Minibinder mutations against a mycobacterial SRPBCC family protein

The target is an SRPBCC family protein from Mycobacterium. The site is an arginine-rich surface formed by an exposed beta strand and the helical stretch beside it.

Target sequence: MSKLYRYRVSRHVAADPATVWDVVSDHAGMAEWTPFRKSIVEKPGEPHPNGTGTVRALYLLGPPTREQVVEFEPPRRLRYMLLSGLPFRDYIGEVTVEPEGTDTRLTTELSFRTRIPGSQFFGPIAIRRGTNGAARLAEKRAKYRSY

Starting binder, 64 residues: MFARVTLRFKRKGGKMTLDEIIDAYAKSTPSEDLRNDSASYNYMPNKATIEYLDGSTVTITVED

The two are predicted to dock like this:
Amino acid sequence: MSKLYRYRVSRHVAADPATVWDVVSDHAGMAEWTPFRKSIVEKPGEPHPNGTGTVRALYLLGPPTREQVVEFEPPRRLRYMLLSGLPFRDYIGEVTVEPEGTDTRLTTELSFRTRIPGSQFFGPIAIRRGTNGAARLAEKRAKYRSY
Amino acid sequence: MFARVTLRFKRKGGKMTLDEIIDAYAKSTPSEDLRNDSASYNYMPNKATIEYLDGSTVTITVED
Repeated sequence: MSKLYRYRVSRHVAADPATVWDVVSDHAGMAEWTPFRKSIVEKPGEPHPNGTGTVRALYLLGPPTREQVVEFEPPRRLRYMLLSGLPFRDYIGEVTVEPEGTDTRLTTELSFRTRIPGSQFFGPIAIRRGTNGAARLAEKRAKYRSY
Repeated sequence: MFARVTLRFKRKGGKMTLDEIIDAYAKSTPSEDLRNDSASYNYMPNKATIEYLDGSTVTITVED
């Protein structure tokens, strides 16, 4: 049985929750705040086009990482699972956006199983970079939207 | 018994964020550190806490 790895990032974001939610729920815009070169929505969700059922394809170097939104509770929470493109099983991600005063507490979780030694470090790299990238973009947008 | 590590940093020039300091720490940590099955990262404006499944922690604080 492969080992289960679970990683969690919780952080303050100097932006209102609506701005943070707009960043993290915009699947087609992920290349703006992640290391991916291209992000596309292969299939829109129903009833919300970015909600449950959405399939996103994320391109870095080789074949895309394909993920599906399986829970969608705007404006505060979404959950997704891996379809293909990484050698992991039971791959589940979750994003939660909560008010923290006028700002936001952004929480992300990523869990997966792997038997490949060293591949578990994908988790902390991916989740920390993604969470911090989303936070920086949201903070930039909140600053300029005040005009 | 679980290890508790506290690291203190001074922010010079105002250029490095806490996130960048934690990334530099993580990059300097050998990848062969296999004592942890999972990790929890809690970020505050000038403080971050990393908690591992075995109960060990790393706390990073940054002074302005």

Below, residues 19 to 45 belong to the binder, and residues 3 to 12 and 98 upward to the target. The binder's second strand pairs with the target strand, while its first helix meets Arg128. Each step mutates the parent, meaning the best design so far. All structures and binding effects are computed, and only experiments could confirm them.

Step 1. D19E+I22R+Y41F. In the helix, Asp19 grazes Arg128 and Asn132, and Ile22 rests against Arg128. Strand residue Tyr41 pairs backbones with Arg8 and Ser10 and contacts Val9, Pro124 and Arg128. Versus the parent, this variant is predicted to be the weaker binder, with no reliable placement. Arg22 might repel Arg128, though the mutations can't be separated.

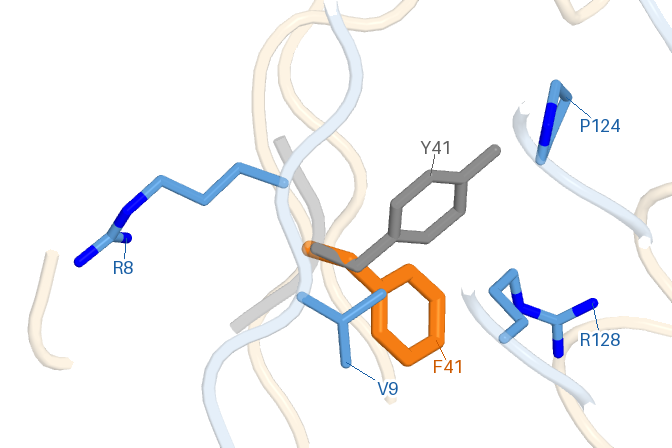
Y41F near target Arg8, Val9, Pro124 and Arg128, with the old side chain gray, the new orange and target residues blue. These views use one predicted model apiece and draw its polar contacts as dashes; a bond that most other predictions lack is treated as absent in the text.

Step 2. A39I+M44E. On the strand, Ala39 pairs with Arg6 and Arg8 and touches Tyr7; Met44 has no steady partner. The computed outcome is a gain, so both carry forward. The binder shifts, Ile39 keeps alanine's contacts, Glu44 forms a salt bridge with Arg105, and Asp19 adds a backbone hydrogen bond to Arg128. Fuller packing and charge pairing could both contribute.

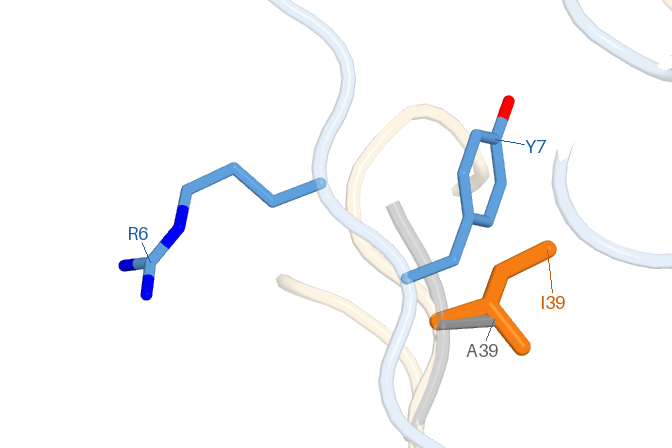
A39I beside target Arg6 and Tyr7.

Step 3. S40A+Y43L. Both are strand positions: Ser40 brushes Arg8, while Tyr43 contacts Val9 and Arg11, pairs with Ser10 and hydrogen-bonds to Arg128. Following these mutations, the target is expected to be bound far worse than by the parent. No dependable complex emerges, perhaps because leucine lacks tyrosine's ring and hydroxyl.

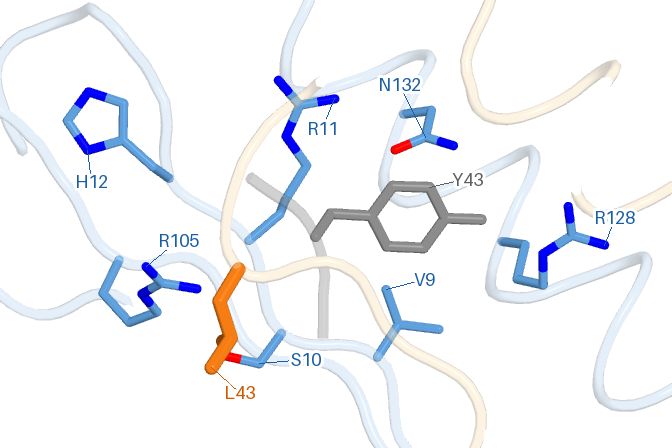
Y43L among target Val9, Ser10, Arg11 and Arg128.

Step 4. I39V+Y41L+Y43L. These strand residues lie against Tyr7, Val9, Arg11, Pro124 and Arg128. Against the parent, the variant is modelled as much the weaker binder, and its position is uncertain. All three side chains shrink, which probably leaves too little packing to support the strand pairing.

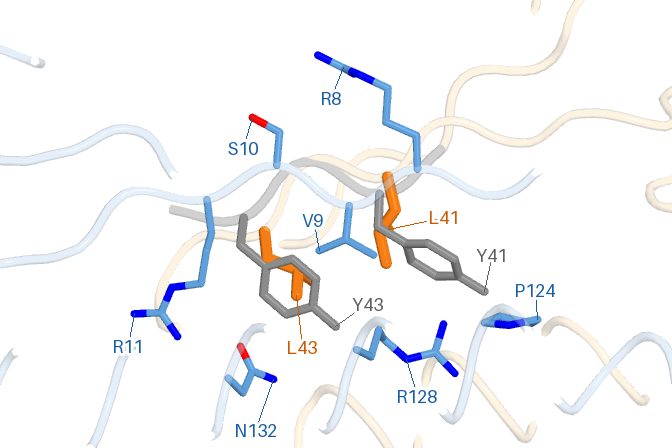
Y41L and Y43L with target Val9, Arg11, Pro124 and Arg128.

Step 5. I39Y. Ile39 sits against Tyr7, its backbone bonded to Arg6 and Arg8. The predicted outcome is a large loss, with no convincing docked structure. This single mutation suggests that compact, beta-branched isoleucine fits where a long aromatic side chain does not.

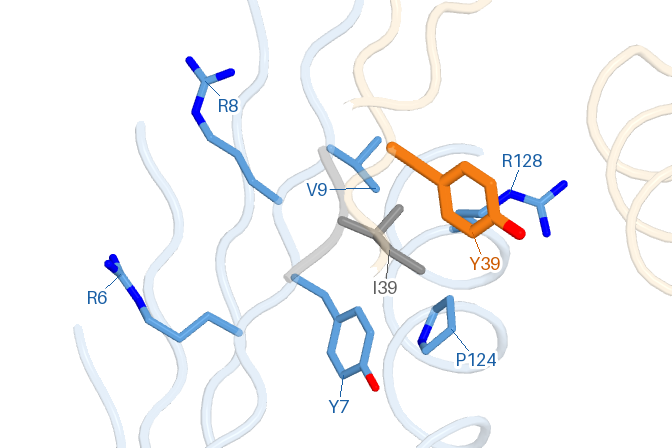
I39Y near target Arg6, Tyr7 and Arg8.

Step 6. L34N. Leu34, in a loop, only grazes Lys3. With this mutation, the target is expected to be bound better than by the parent, and it is kept. Asn34 hydrogen-bonds to Lys3; an amide presumably suits that charged neighbor better than a hydrocarbon does.

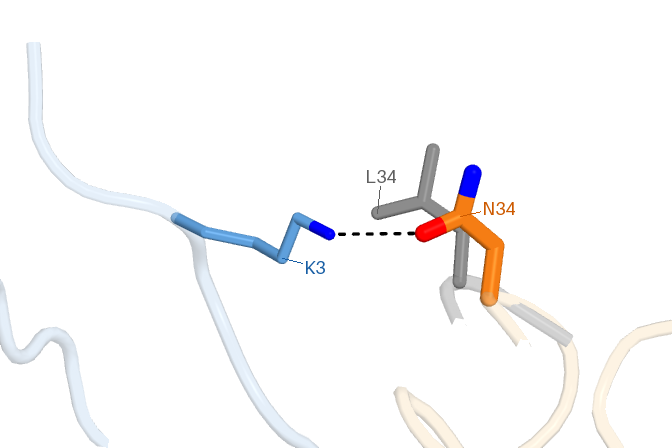
L34N beside target Lys3.

Step 7. N42D. Strand residue Asn42 hydrogen-bonds to Arg105. Versus the parent, the variant is computed to be weaker. Asp42 forms no salt bridge and merely brushes Ser10, and binder Asp37 loses its packing against Tyr5. The lost contacts may explain it, since a nearby opposite charge doesn't guarantee pairing.

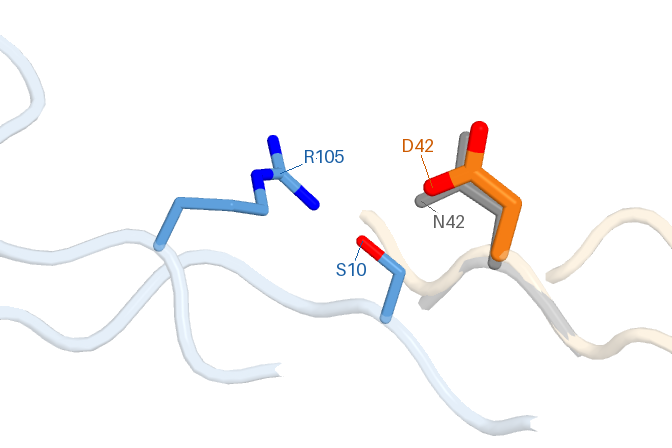
N42D with target Ser10 and Arg105.

Step 8. D19A+N34Y+N36T. Asp19 bonds to Arg128 through backbone and charge, and also to Asn132. In the loop, Asn34 bonds to Lys3 and Asn36 skims Tyr7. The predicted result is a gain, and all three stay. Ala19 rests on Asn132 and Thr36 on Phe121, while Tyr34 has no steady partner. Arg128 trades its hydrogen bond with Tyr43 for one with Tyr41 and loses Ile22's packing. Tyr43 extends the backbone pairing to His12, and Glu44 nears the like-charged Glu100. The new packing and longer pairing may outweigh the lost polar contacts.

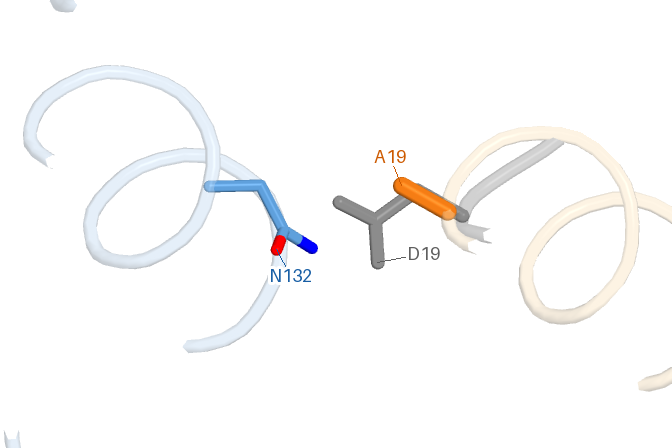
D19A beside target Asn132.

Step 9. N42D+Y43M. Asn42 now just brushes Ser10 and Arg105. Tyr43 covers Val9 and Arg11, with backbone bonds to Ser10, His12 and Arg105. After these mutations, the target is expected to be bound worse than by the parent. Asp42 does form a salt bridge with Arg105, and Ile22 and Ser40 gain contacts with Arg128 and Arg8 respectively. But Met43 keeps only Val9 and Ser10, and Ala19 and Thr36 lose their packing, which apparently costs more.

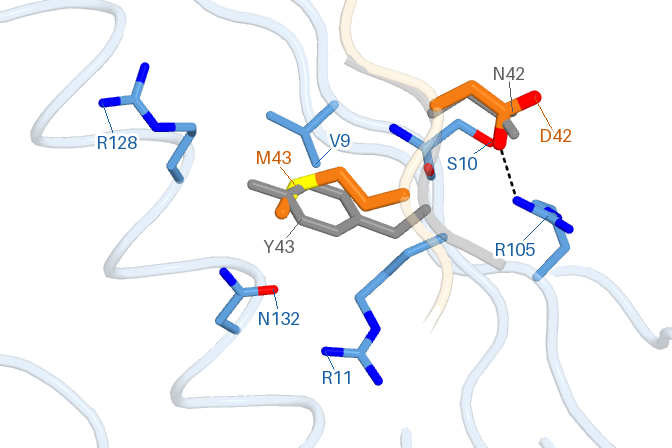
N42D and Y43M with target Val9, Ser10, Arg11 and Arg105.

Step 10. Y43E+P45D. Tyr43 lies over Val9 and Arg11, and loop residue Pro45 against His12. Compared with the parent, this is predicted to be a far weaker binder. The binder shifts: Glu43 pairs with Arg8, touches Val9 and forms a salt bridge with Arg128, while Asp23 loses its own and Asp45 has no steady partner. The new charge may pull the strand out of register.

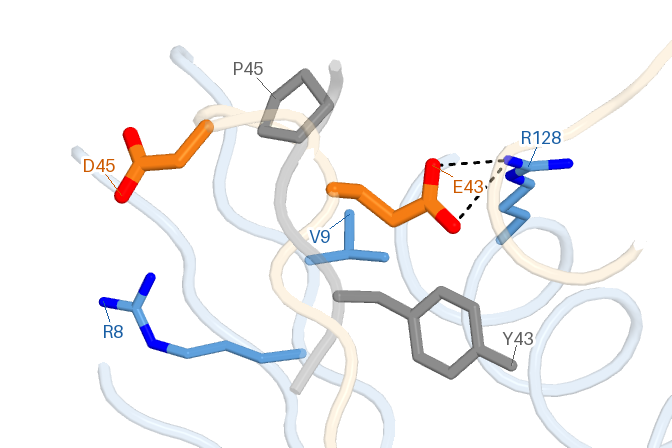
Y43E and P45D with target Arg8, Val9 and Arg128.

Step 11. S31M+S40D. Loop residue Ser31 skims Phe121, and Ser40 skims Arg8. The computed outcome is a large loss, leaving no trustworthy placement. Such light contacts don't explain it, although aspartate is generally a poor strand former.

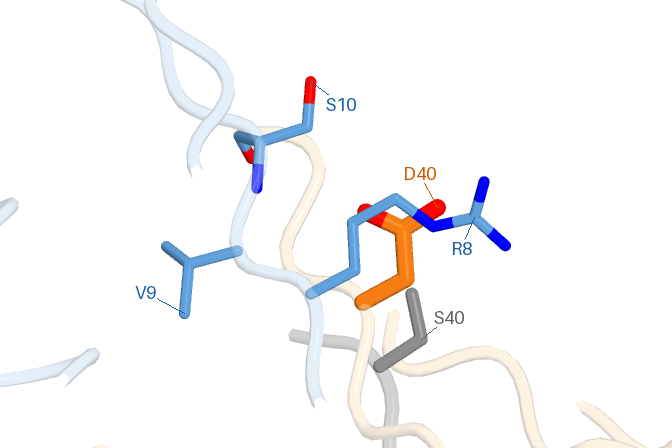
S40D near target Arg8, Val9 and Ser10.

Step 12. I39E+N42R. Ile39 leans on Tyr7; Asn42 lightly touches Ser10 and Arg105. Following this pair, the target is predicted to be held far less well than by the parent. The binder docks differently, with neither new residue steadily engaged. Glutamate may spoil the hydrophobic contact, and arginine may be repelled by Arg105.

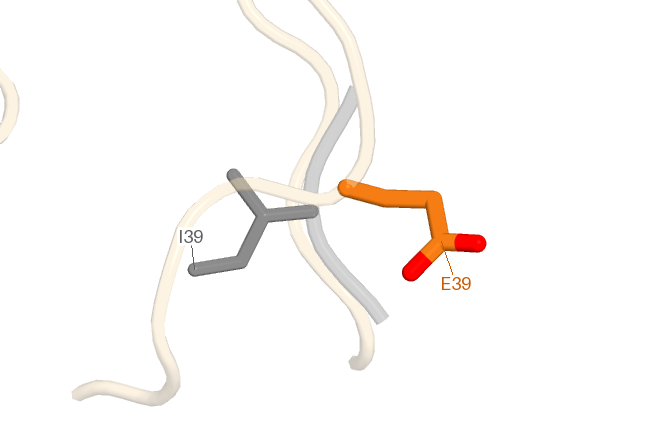
Close-up of I39E on the binder.

Step 13. D23L+I39L. Helix residue Asp23 forms a salt bridge with Arg128, and Ile39 contacts Tyr7. Versus the parent, the variant is modelled as much weaker. It sits differently, and neither leucine makes lasting contact. Losing the charge pair, the strand-favoring beta branch, or both could be responsible.

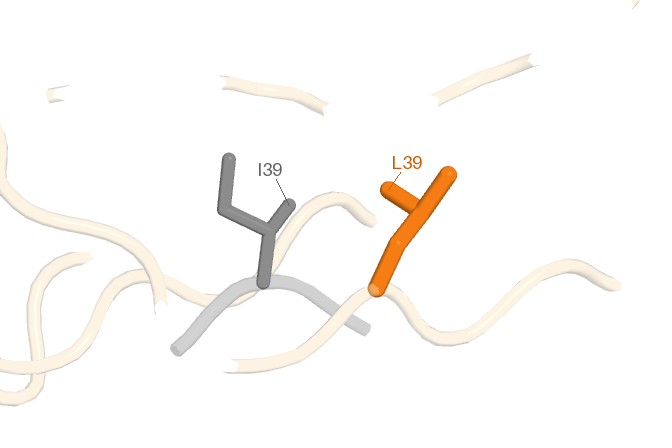
Close-up of I39L on the binder.

Step 14. I22S+A26L. Both helix residues only graze Arg128. Relative to the parent, the predicted outcome is a large loss, without a reliable complex. The contacts offer little explanation; the binder's own helix packing may be disturbed.

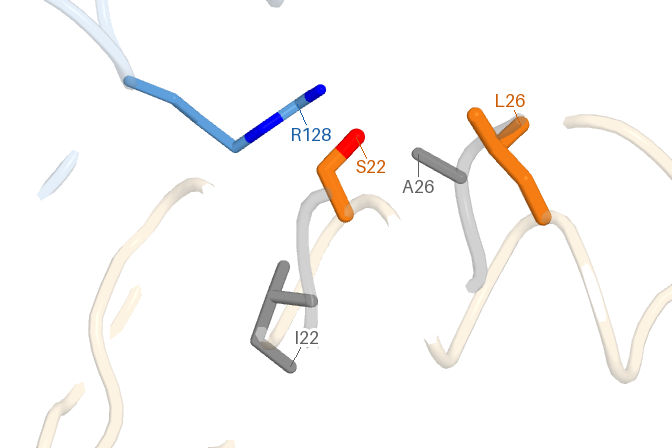
I22S and A26L near target Arg128.

Step 15. A19S+S40T+Y43A. Ala19 rests on Asn132, Ser40 brushes Arg8, and Tyr43 covers Val9 and Arg11. With these mutations, the target is expected to be bound far worse than by the parent. The binder finds no clear position, and removing the ring is a plausible but unisolated cause.

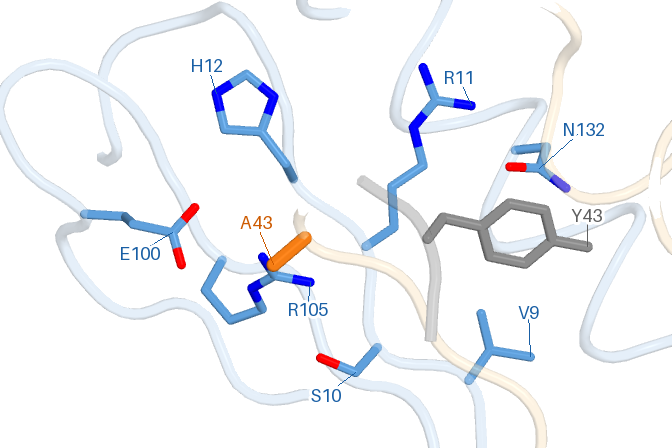
Y43A among target Val9, Ser10, Arg11 and His12.

Step 16. I39Y+Y41I. Ile39 meets Tyr7, while Tyr41 contacts Val9 and Pro124 and hydrogen-bonds to Arg128. Next to the parent, this is computed to be a far weaker binder, with no dependable placement. I39Y was damaging alone in step 5, so this says little about Y41I.

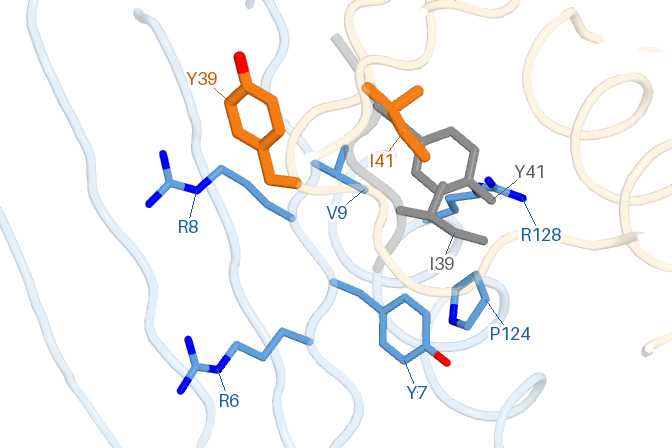
I39Y and Y41I with target Tyr7, Val9, Pro124 and Arg128.

Step 17. D23H+A26G+Y43Q. Asp23 pairs its charge with Arg128, Ala26 skims that arginine, and Tyr43 lies on Val9 and Arg11. The modelled outcome is a large loss, and the docking is unresolved. The missing acid, the missing ring and a helix-loosening glycine could each contribute.

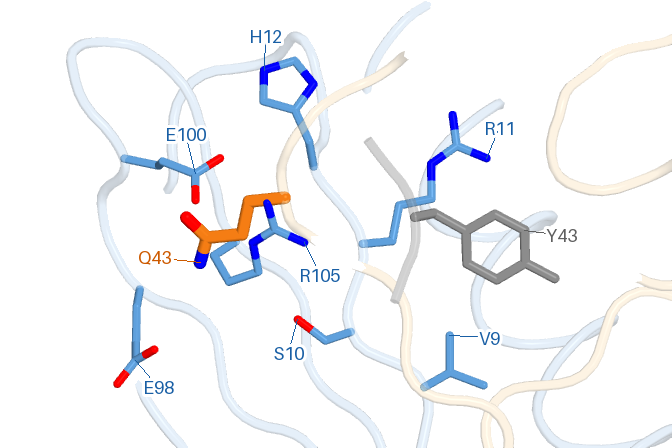
Y43Q near target Val9, Arg11, His12 and Arg105.

Step 18. I22Y+N42L. Ile22 has slight contact with Arg128, as does Asn42 with Ser10 and Arg105. After this pair, the target is predicted to be bound much worse than by the parent. No credible arrangement appears. Tyrosine may crowd the helix, and leucine's side chain cannot hydrogen-bond to its polar neighbors.

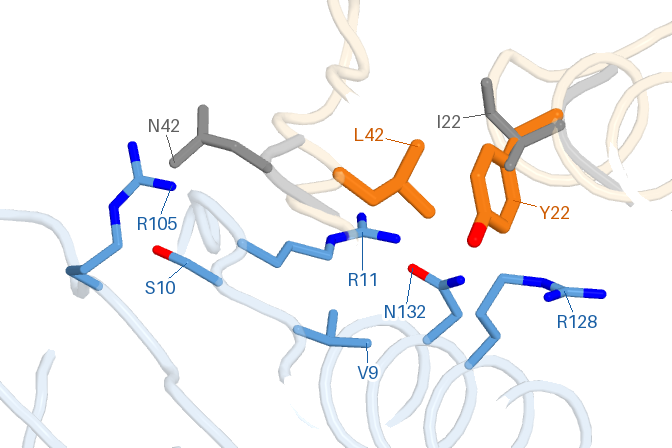
I22Y and N42L with target Ser10, Arg105 and Arg128.

Step 19. I22V+P30L. Ile22 grazes Arg128, and loop residue Pro30 has no steady partner. Versus the parent, the variant is predicted to be the stronger binder, and both are kept. Val22 still only grazes Arg128, but Leu30 packs against Phe121. Glu32 gains a hydrogen bond to the Gly118 backbone, and Tyr43 one to Asn132. The loop's new hydrophobic contact is a likely contributor, though neither mutation is tested alone.

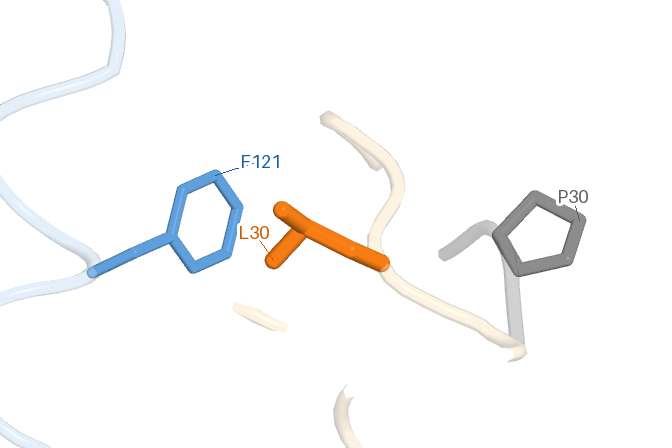
P30L beside target Phe121.

The best design overall is that of step 19, predicted to bind far better than the start. It carries D19A+I22V+P30L+L34Y+N36T+A39I+M44E.

Final sequence: MFARVTLRFKRKGGKMTLAEIVDAYAKSTLSEDYRTDSISYNYEPNKATIEYLDGSTVTITVED

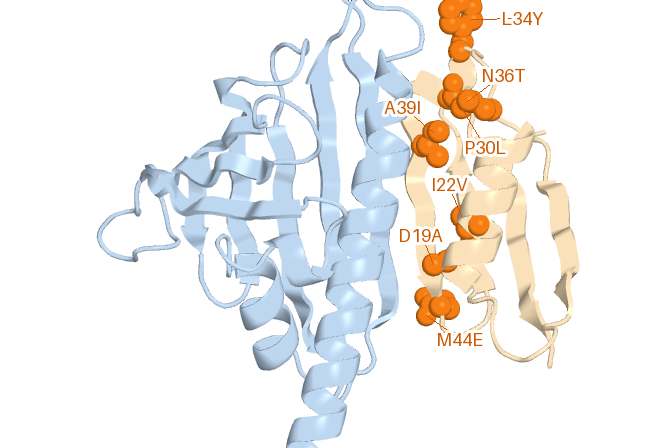
The final complex, with the target pale blue, the binder pale orange and side chains that differ from the start as orange spheres.

The predictions favor a binder strand that pairs with the target backbone from Arg6 to His12. Along it, they favor isoleucine at 39 against Tyr7, and tyrosines at 41 and 43 to cover Val9, Arg11 and Pro124 and bond to the target helix, although those tyrosines are only replaced alongside other mutations. Position 42 does better with neutral asparagine than with aspartate.

Around the strand, the favored design pairs acids at 23, 37 and 44 with target Arg128, Lys3 and Arg105 respectively. It also has alanine at 19 against Asn132 and leucine at 30 against Phe121. The predictions argue against tyrosine at 39 and, less directly, against nonaromatic residues at 41 or 43, acids at 39, 40 or 43, and big changes of size or polarity at 22 and 26.